Designing an antibody Fv against a Planctomycetota DUF3850 protein

The binder covers a surface where acidic helices and loops border strands bearing an arginine and a patch of hydrophobic side chains. This surface belongs to a DUF3850 domain-containing protein from Planctomycetota. All structures and binding effects described here are computed, not measured.

Target sequence: MTYEEIFEYVDAEPFRPFRIQMVSGRTFDIRHPENIRVGEHAVVVFEYQSDNDRVFERFKMLGLSLIETIEHIDSPMAQN

Starting Fv: VH: EVQLVESGGVLVKPGGSLKLSCAASGFTFSKHDMSWVRQTPEKRLEWVATIKHKGNETYYTDDVKGRFTVSRDNARNNLFLQMSHLRSEDTGIYYCSRAEQLGDFEFWGRGTTLTVSS VL: DIQMTQSPTSLSVSVGETVTITCRISENVGIYLAWYQQKEGKSPQLLVYAAAVLGDGVPSRFSGSGSGTQYSLKINSLQSEDFGNYYCQHHKNGLSTFGGGTKVEIK

In silico complex, binder last:
Amino acid sequence: MTYEEIFEYVDAEPFRPFRIQMVSGRTFDIRHPENIRVGEHAVVVFEYQSDNDRVFERFKMLGLSLIETIEHIDSPMAQN
Amino acid sequence: EVQLVESGGVLVKPGGSLKLSCAASGFTFSKHDMSWVRQTPEKRLEWVATIKHKGNETYYTDDVKGRFTVSRDNARNNLFLQMSHLRSEDTGIYYCSRAEQLGDFEFWGRGTTLTVSS
Amino acid sequence: DIQMTQSPTSLSVSVGETVTITCRISENVGIYLAWYQQKEGKSPQLLVYAAAVLGDGVPSRFSGSGSGTQYSLKINSLQSEDFGNYYCQHHKNGLSTFGGGTKVEIK
């Protein structure tokens, strides 16, 4: 997928949670815009747990060419 | 390829006005937030202003509020900085940058030099 | 008003040394912390974003770490092309602030 295609999901107003599916079959659910940063060559997904955890040890770099699909996920009950 | 080209920096007397421009290419300009960052002669970097991609939300550093106005023309891929009541402290190199999602600045122009001196 | 204190202000080092630059911020900034390198006569270049993620094409001898109010940039085995100025930068609620800078001189 391209940078622009992925960025539209992140920059949407209102934001809607979405799922990234890799060609390997692995998935990543993005429930907040700050959980992801889209770069020109890769996407970084931050795996947040709690306020007292080390956020920086929990990120994945995903190559754009290895992303197969992106789809919205309508979570019935998200915590706010 | 993302490209940003600033222009309009000149010598201006204190109290004067000036408009800087930045031409953007290589990305969908209308979908990205844009910022001005300046560098003083002492090599300090100072964020100046950000405009959201819709052009309806703007943010300024305190030093420039009421004197500077950031604006954009999404149809022509241009970012602007209108400056008034210029002071010697406004002297520096003015960079145009794309503000990334986490507030970082990945792409920078080459800058345009403003000198405010009597 | 968010205050950023970057240290040291300058340092003189030999090729092959390891350096650490520190940025302290008056508020918890989470992942909204970036590092930049600026070589003489050039525009700043992004080194690290989100406190720890290397920018595109940045050599692996650079690393960022930290959380909350204290962050560090580390340069392992410094090379001659690494001299220049280094800046930390924070973003919060639409506002950005840069650290005062660190001048790294190659001896």

Numbering is sequential along each chain. At the start, the heavy-chain loops meet target Y3, F7 and several acidic residues, with CDR-H3 gathered around target R37. The light-chain loops cover target E34, V44, F46, F56 and F59. This design serves as the current lead until a variant scores above it.

1. Q: What do heavy-chain Q101→R and D104→I, both in CDR-H3, do together?
A: Predicted binding is weaker. The glutamine hydrogen-bonds to the backbone of target I36 and V38, and the aspartate forms a salt bridge with target R37. The variant cannot be placed reliably, but adding a positive charge and removing a negative one near that arginine is plausibly unfavorable.

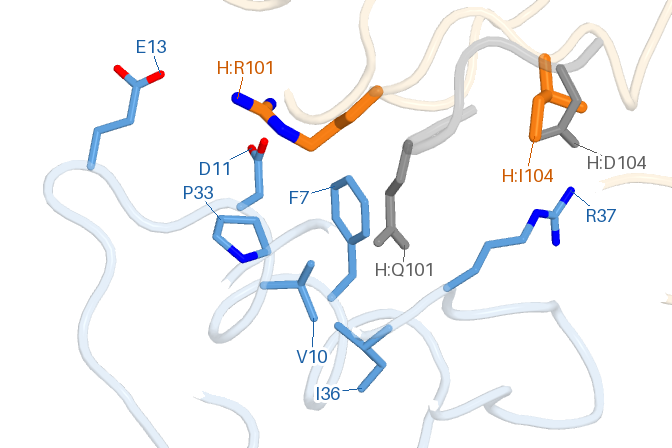
Heavy-chain Q101→R and D104→I are overlaid on the earlier pose near target F7, I36 and R37, with old side chains gray, new ones orange and target residues blue. Here and below, any dashes link polar atoms that lie close in one sampled model; the discussion ignores those that don't recur across predictions.

2. Q: How does light-chain A52→D in CDR-L2 fare?
A: It is predicted to impair binding. The alanine rests against target F56. The aspartate's contacts are uncertain, though a carboxylate probably pays a price for shedding water beside an aromatic ring.

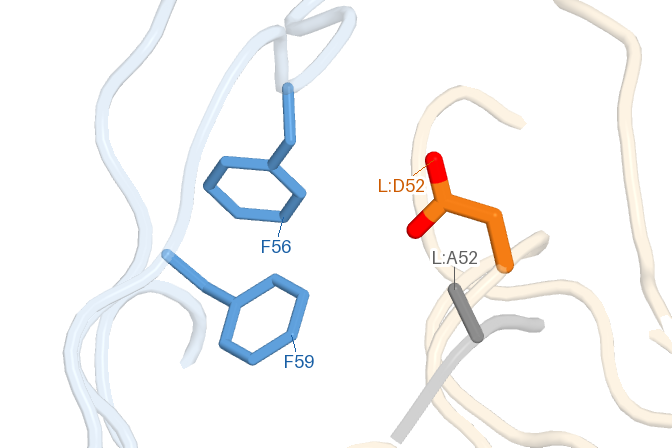
Light-chain A52→D is shown with target F56 and F59.

3. Q: What about light-chain Y32→K in CDR-L1 with light-chain A52→G?
A: Predicted binding is about the same, so the current lead stays. Lysine replaces the tyrosine's hydrogen bond and packing against target E34 with a salt bridge. Glycine gives up target F56 and only grazes target F59. The substitutions may each be mild, or they may cancel.

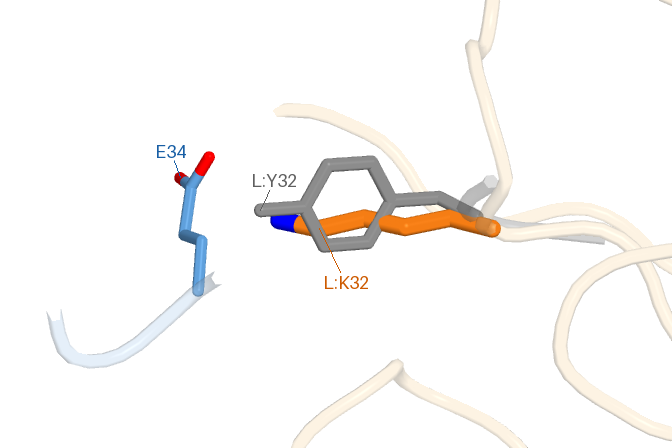
Light-chain Y32→K is shown with target E34.

4. Q: What follows from heavy-chain K31→E in CDR-H1 and R98→I in CDR-H3?
A: The pair is expected to hurt binding badly. The lysine pairs with target E8, while the arginine pairs with target E40 and hydrogen-bonds to target Y3. No dependable complex emerges, but removing positive charges and adding an acid likely suits this acidic surface poorly.

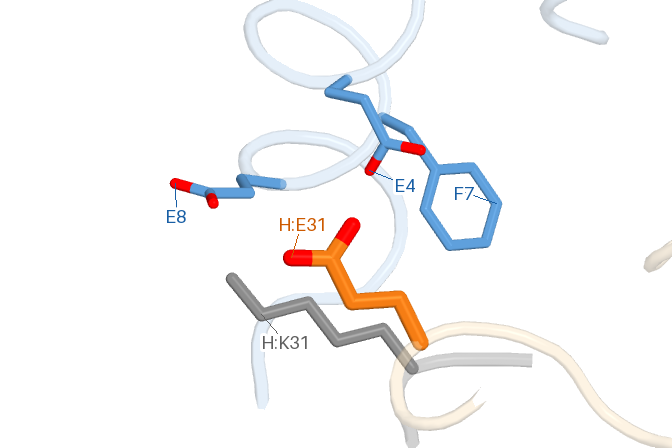
Heavy-chain K31→E is overlaid on the earlier pose near target E4, F7 and E8.

5. Q: How do heavy-chain H32→Q in CDR-H1 and light-chain G30→P in CDR-L1 fare?
A: Predicted binding is much stronger, and both enter the current lead. Glutamine keeps the histidine's hydrogen bond and packing with target Y3, though not its contact with target F7. Proline reaches target V55, where glycine has no steady partner, and neighboring light-chain I31 gains contact with target E34. Proline may also stiffen the loop, but neither substitution is tested alone.

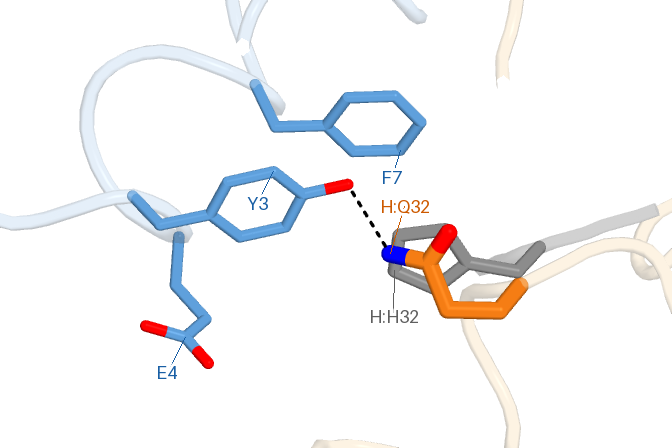
Heavy-chain H32→Q is shown with target Y3, E4 and F7.

6. Q: What happens with heavy-chain E100→Y and D104→S in CDR-H3?
A: The variant scores far below the current lead. Both original acids contact target R37. The tyrosine instead meets target Y3, G39 and E40, and the serine holds no lasting contact. The binder shifts, parting heavy-chain Q32 from target Y3. The new contacts apparently cannot repay these losses.

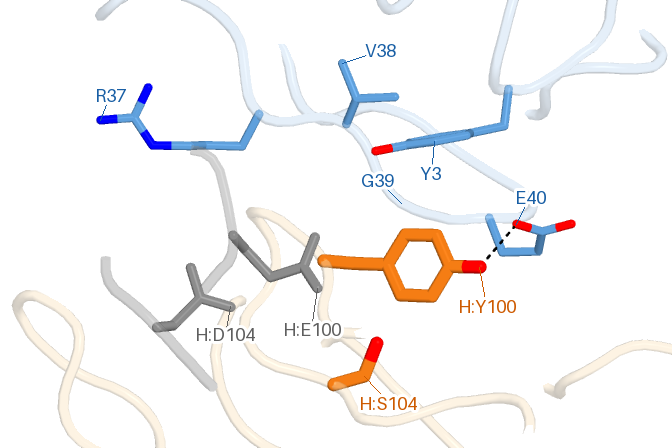
Heavy-chain E100→Y and D104→S are shown with target Y3, R37, G39 and E40.

7. Q: And heavy-chain K54→N in CDR-H2 with heavy-chain R98→W?
A: They are predicted to diminish binding sharply. In the current lead, the lysine forms a salt bridge with target D11 and the arginine with target E40. The variant's placement is unresolved, but neutral side chains cannot preserve either charge pair, which may explain the drop.

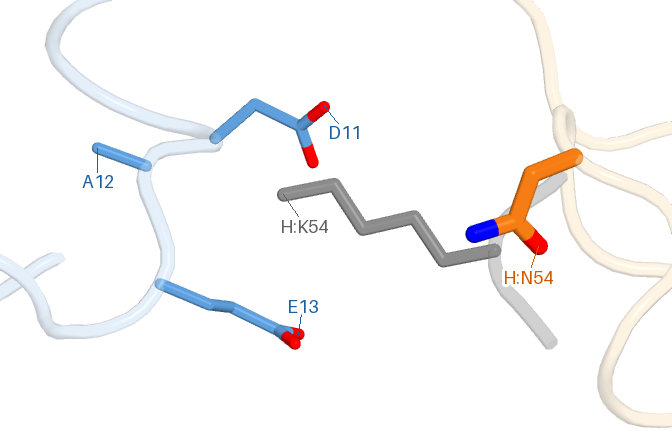
Heavy-chain K54→N is overlaid on the earlier pose near target D11, A12 and E13.

8. Q: What do light-chain P30→G and I31→R do in CDR-L1?
A: Predicted binding is much weaker. Glycine loses the proline's contact with target V55. Arginine, like the isoleucine, touches target E34 and F46, and it adds hydrogen bonds to target Y48 and the E34 backbone, plus a salt bridge with target E57. Losing the proline or partly burying a charge could outweigh these additions.

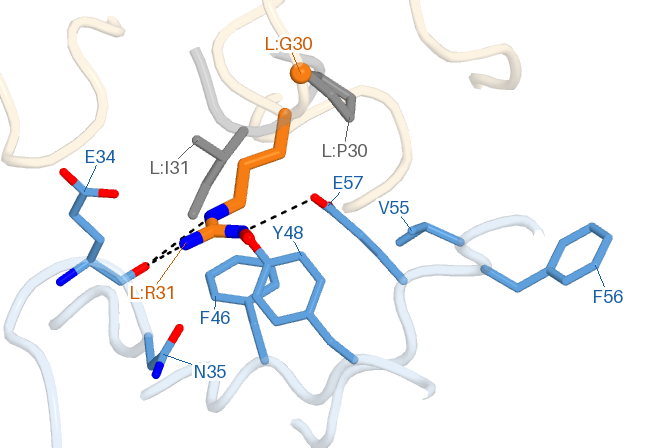
Light-chain P30→G and I31→R are shown with target E34, F46, Y48, V55 and E57.

9. Q: How does heavy-chain L102→D in CDR-H3 fare with light-chain D56→N in CDR-L2?
A: The pair is predicted to impair binding severely. Leucine lies against target R37 and F46, whereas aspartate forms a salt bridge with the arginine and leaves the ring. The asparagine keeps contact with target H41 and adds a hydrogen bond. Heavy-chain position 102 seems to need hydrophobic bulk more than charge, although its effect is not isolated.

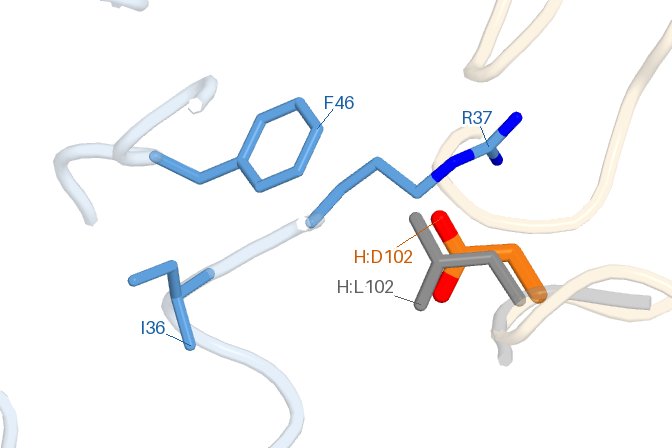
Heavy-chain L102→D is shown with target I36, R37 and F46.

10. Q: What comes of heavy-chain Q101→V with light-chain Y49→V, a framework substitution?
A: The variant scores far below the current lead. Its contacts cannot be modelled with confidence. Still, a valine side chain cannot make the glutamine's hydrogen bonds to the target backbone, and it is probably too short to span target R37 and V44 as the tyrosine does.

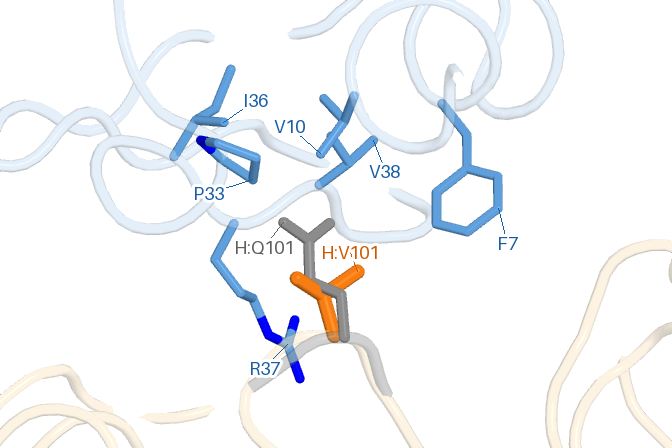
Heavy-chain Q101→V is overlaid on the earlier pose near target I36, R37 and V38.

11. Q: What is the effect of heavy-chain E100→D and F107→Y in CDR-H3?
A: They are expected to hurt binding greatly. The shorter acid leaves target R37 for target Y3, G39 and E40, while tyrosine touches target E40 as the phenylalanine does. Light-chain Y49 and V53 both lose target V44, and the latter also loses target F46. Even conservative substitutions here appear able to loosen the other chain's packing.

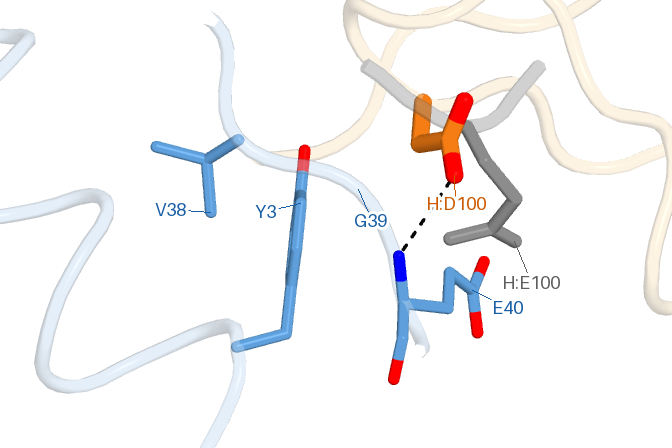
Heavy-chain E100→D is shown near target Y3, G39 and E40, with the old binder overlaid on the new pose.

12. Q: What does heavy-chain Q101→N do?
A: Predicted binding is far weaker. Asparagine, one carbon shorter, keeps the hydrogen bond to the backbone of target V38 but loses that to target I36, and it picks up target Y3 and F7. The binder shifts, breaking the polar links from heavy-chain K31, Q32 and H53 to target E8, Y3 and D11, respectively. In this setting, the shorter reach may pull the interface out of alignment.

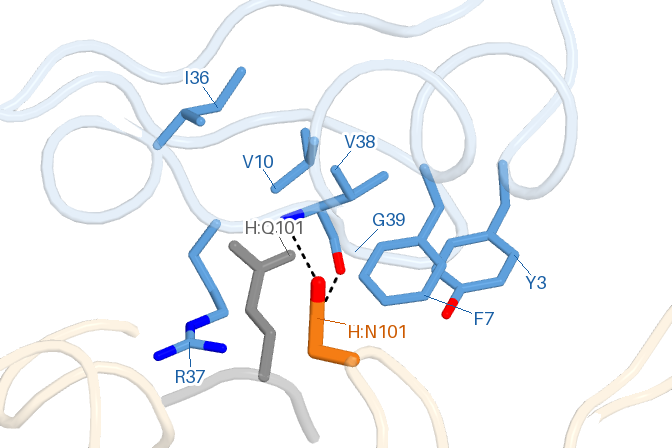
Heavy-chain Q101→N is shown with target Y3, F7, I36 and V38.

13. Q: How does light-chain Y49→R fare?
A: It is predicted to diminish binding greatly. The tyrosine sits against target R37 and V44. The variant yields no trustworthy arrangement, but replacing an aromatic ring with a positive charge beside the target's arginine likely costs packing and adds repulsion.

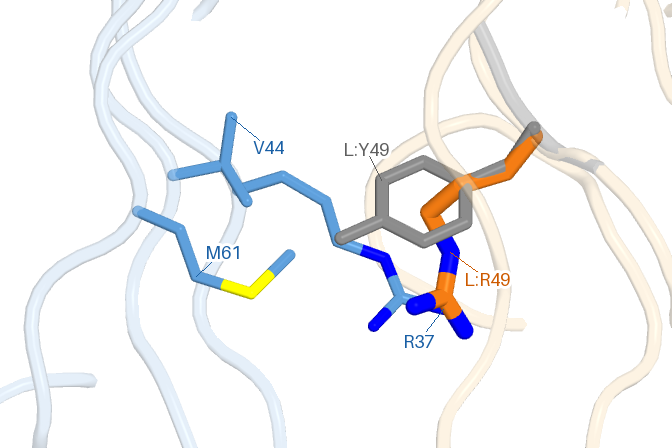
Light-chain Y49→R is overlaid on the earlier pose near target R37, V44 and M61.

14. Q: What happens when heavy-chain Q101→N comes with heavy-chain L102→F?
A: The pair is predicted to improve binding, and both join the current lead. Phenylalanine keeps the leucine's contacts with target R37 and F46 and extends to target E34 and I36. Asparagine now hydrogen-bonds to the backbone of both target I36 and V38, though some light-chain contacts lapse. Since the asparagine alone fares so poorly in trial 12, the phenylalanine accounts for the rescue, perhaps by seating the loop where the shorter amide can reach.

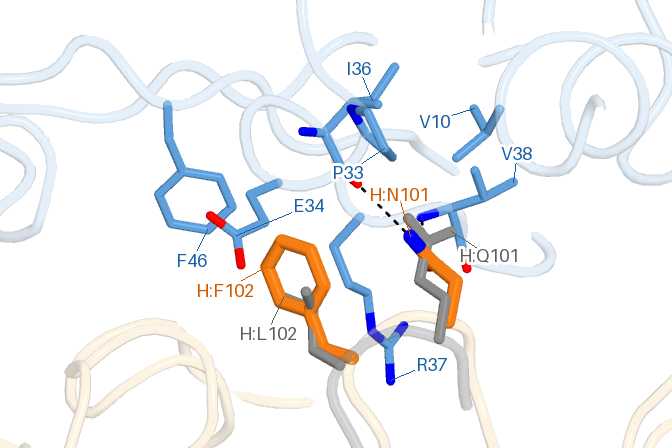
Heavy-chain Q101→N and L102→F are shown with target E34, I36, R37, V38 and F46.

15. Q: What about heavy-chain F102→P and D104→G?
A: Predicted binding is much weaker. The substitutions remove the ring lying against target E34, I36, R37 and F46, along with a salt bridge to target R37. Where the variant sits is unclear, and proline and glycine may also reshape the loop.

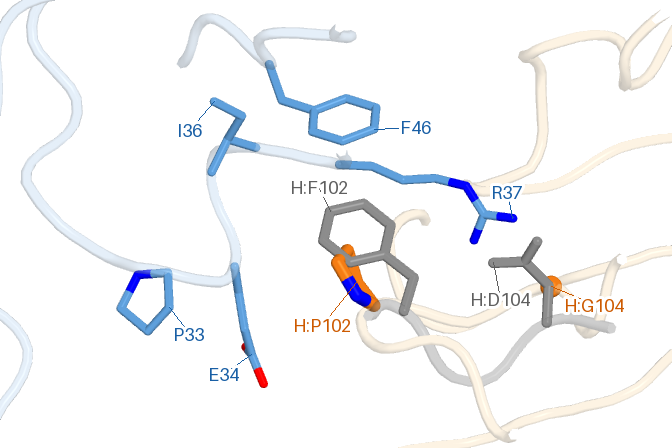
Heavy-chain F102→P and D104→G are shown with target E34, I36, R37 and F46.

16. Q: What does heavy-chain A99→V in CDR-H3 do?
A: It is predicted to boost binding and is carried into the current lead. Neither alanine nor valine consistently touches the target, so the contacts do not explain the gain. The branched side chain might help support the loop's shape.

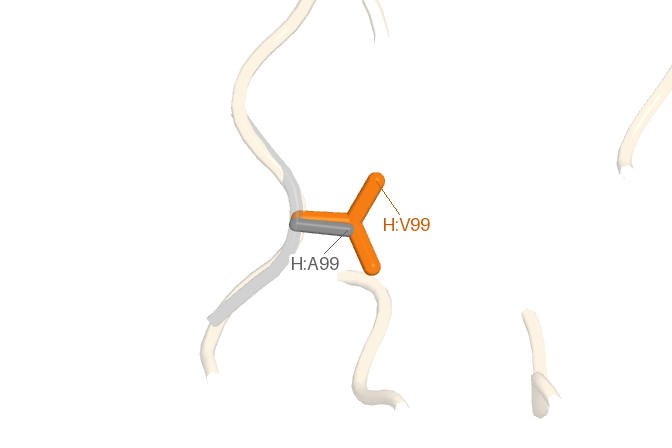
Heavy-chain A99→V is shown with no target residue near enough to draw.

17. Q: How do heavy-chain F27→H in CDR-H1 and light-chain Y32→K fare?
A: The variant scores below the current lead. The phenylalanine only brushes target E4, and histidine meets target E4 and E40 just as lightly. Lysine loses the tyrosine's hydrogen bond and packing with target E34, this time without the salt bridge seen in trial 3. Heavy-chain Q32 also loses target F7, which it touches in the current lead. Either loss could contribute.

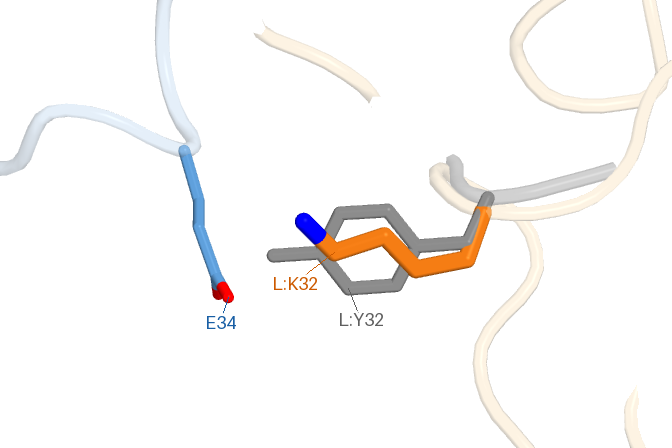
Light-chain Y32→K is shown beside target E34.

18. Q: What follows from light-chain Y32→W and Y49→R?
A: They are expected to hurt binding severely. The first tyrosine hydrogen-bonds to target E34, and the second lies against target R37 and V44. The new contacts cannot be assigned reliably. Trial 13 suggests that the arginine is enough to explain the drop, leaving the tryptophan's effect unknown.

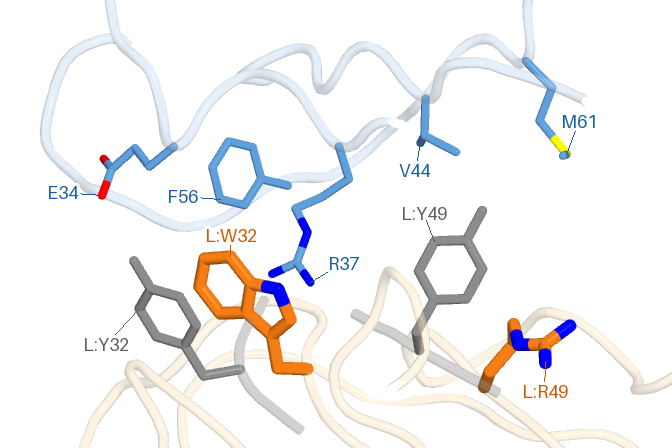
Light-chain Y32→W and Y49→R are shown with target E34, R37 and V44.

The best design overall comes from trial 16 and carries heavy-chain H32→Q, A99→V, Q101→N and L102→F with light-chain G30→P. Its predicted binding is much stronger than that of the starting Fv, and its interface is modelled with confidence.

Final Fv: VH: EVQLVESGGVLVKPGGSLKLSCAASGFTFSKQDMSWVRQTPEKRLEWVATIKHKGNETYYTDDVKGRFTVSRDNARNNLFLQMSHLRSEDTGIYYCSRVENFGDFEFWGRGTTLTVSS VL: DIQMTQSPTSLSVSVGETVTITCRISENVPIYLAWYQQKEGKSPQLLVYAAAVLGDGVPSRFSGSGSGTQYSLKINSLQSEDFGNYYCQHHKNGLSTFGGGTKVEIK

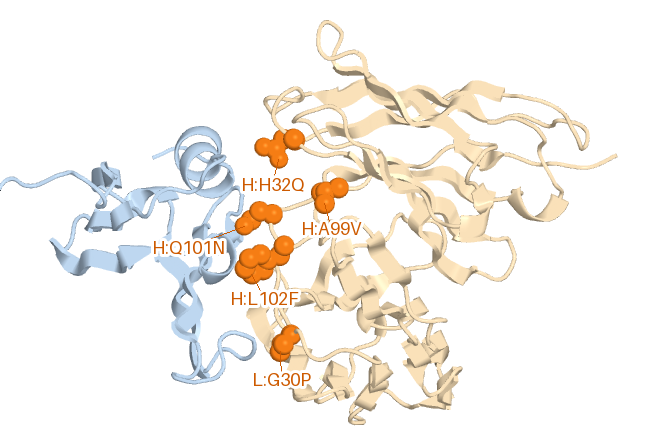
The final complex has the target in pale blue and the binder in pale orange, with side chains that differ from the start as orange spheres.

The predictions favor a binder that surrounds target R37 with both acids and aromatic rings. Heavy-chain D104 and E106 supply the salt bridges, while heavy-chain E100, heavy-chain F102 and light-chain Y49 supply packing. At heavy-chain position 101, they favor an amide that reaches the backbone of target I36 and V38: glutamine when the next residue is leucine, or asparagine when it is phenylalanine.

Around this center, they favor positive heavy-chain K31, K54 and R98 opposite target E8, D11 and E40, and hydrogen bonds from heavy-chain Q32 to target Y3 and from light-chain Y32 to target E34. Nonpolar light-chain I31, A50 and V53 suit the target's hydrophobic patch. Valine is favored at heavy-chain position 99, as is proline at light-chain position 30 in company with heavy-chain Q32.

The predictions argue against arginine at light-chain position 49 and aspartate at light-chain position 52. On the less direct evidence of paired substitutions, they also argue against breaking the salt bridges, replacing heavy-chain E100 or giving up hydrophobic bulk at heavy-chain position 102, even for an extra polar contact.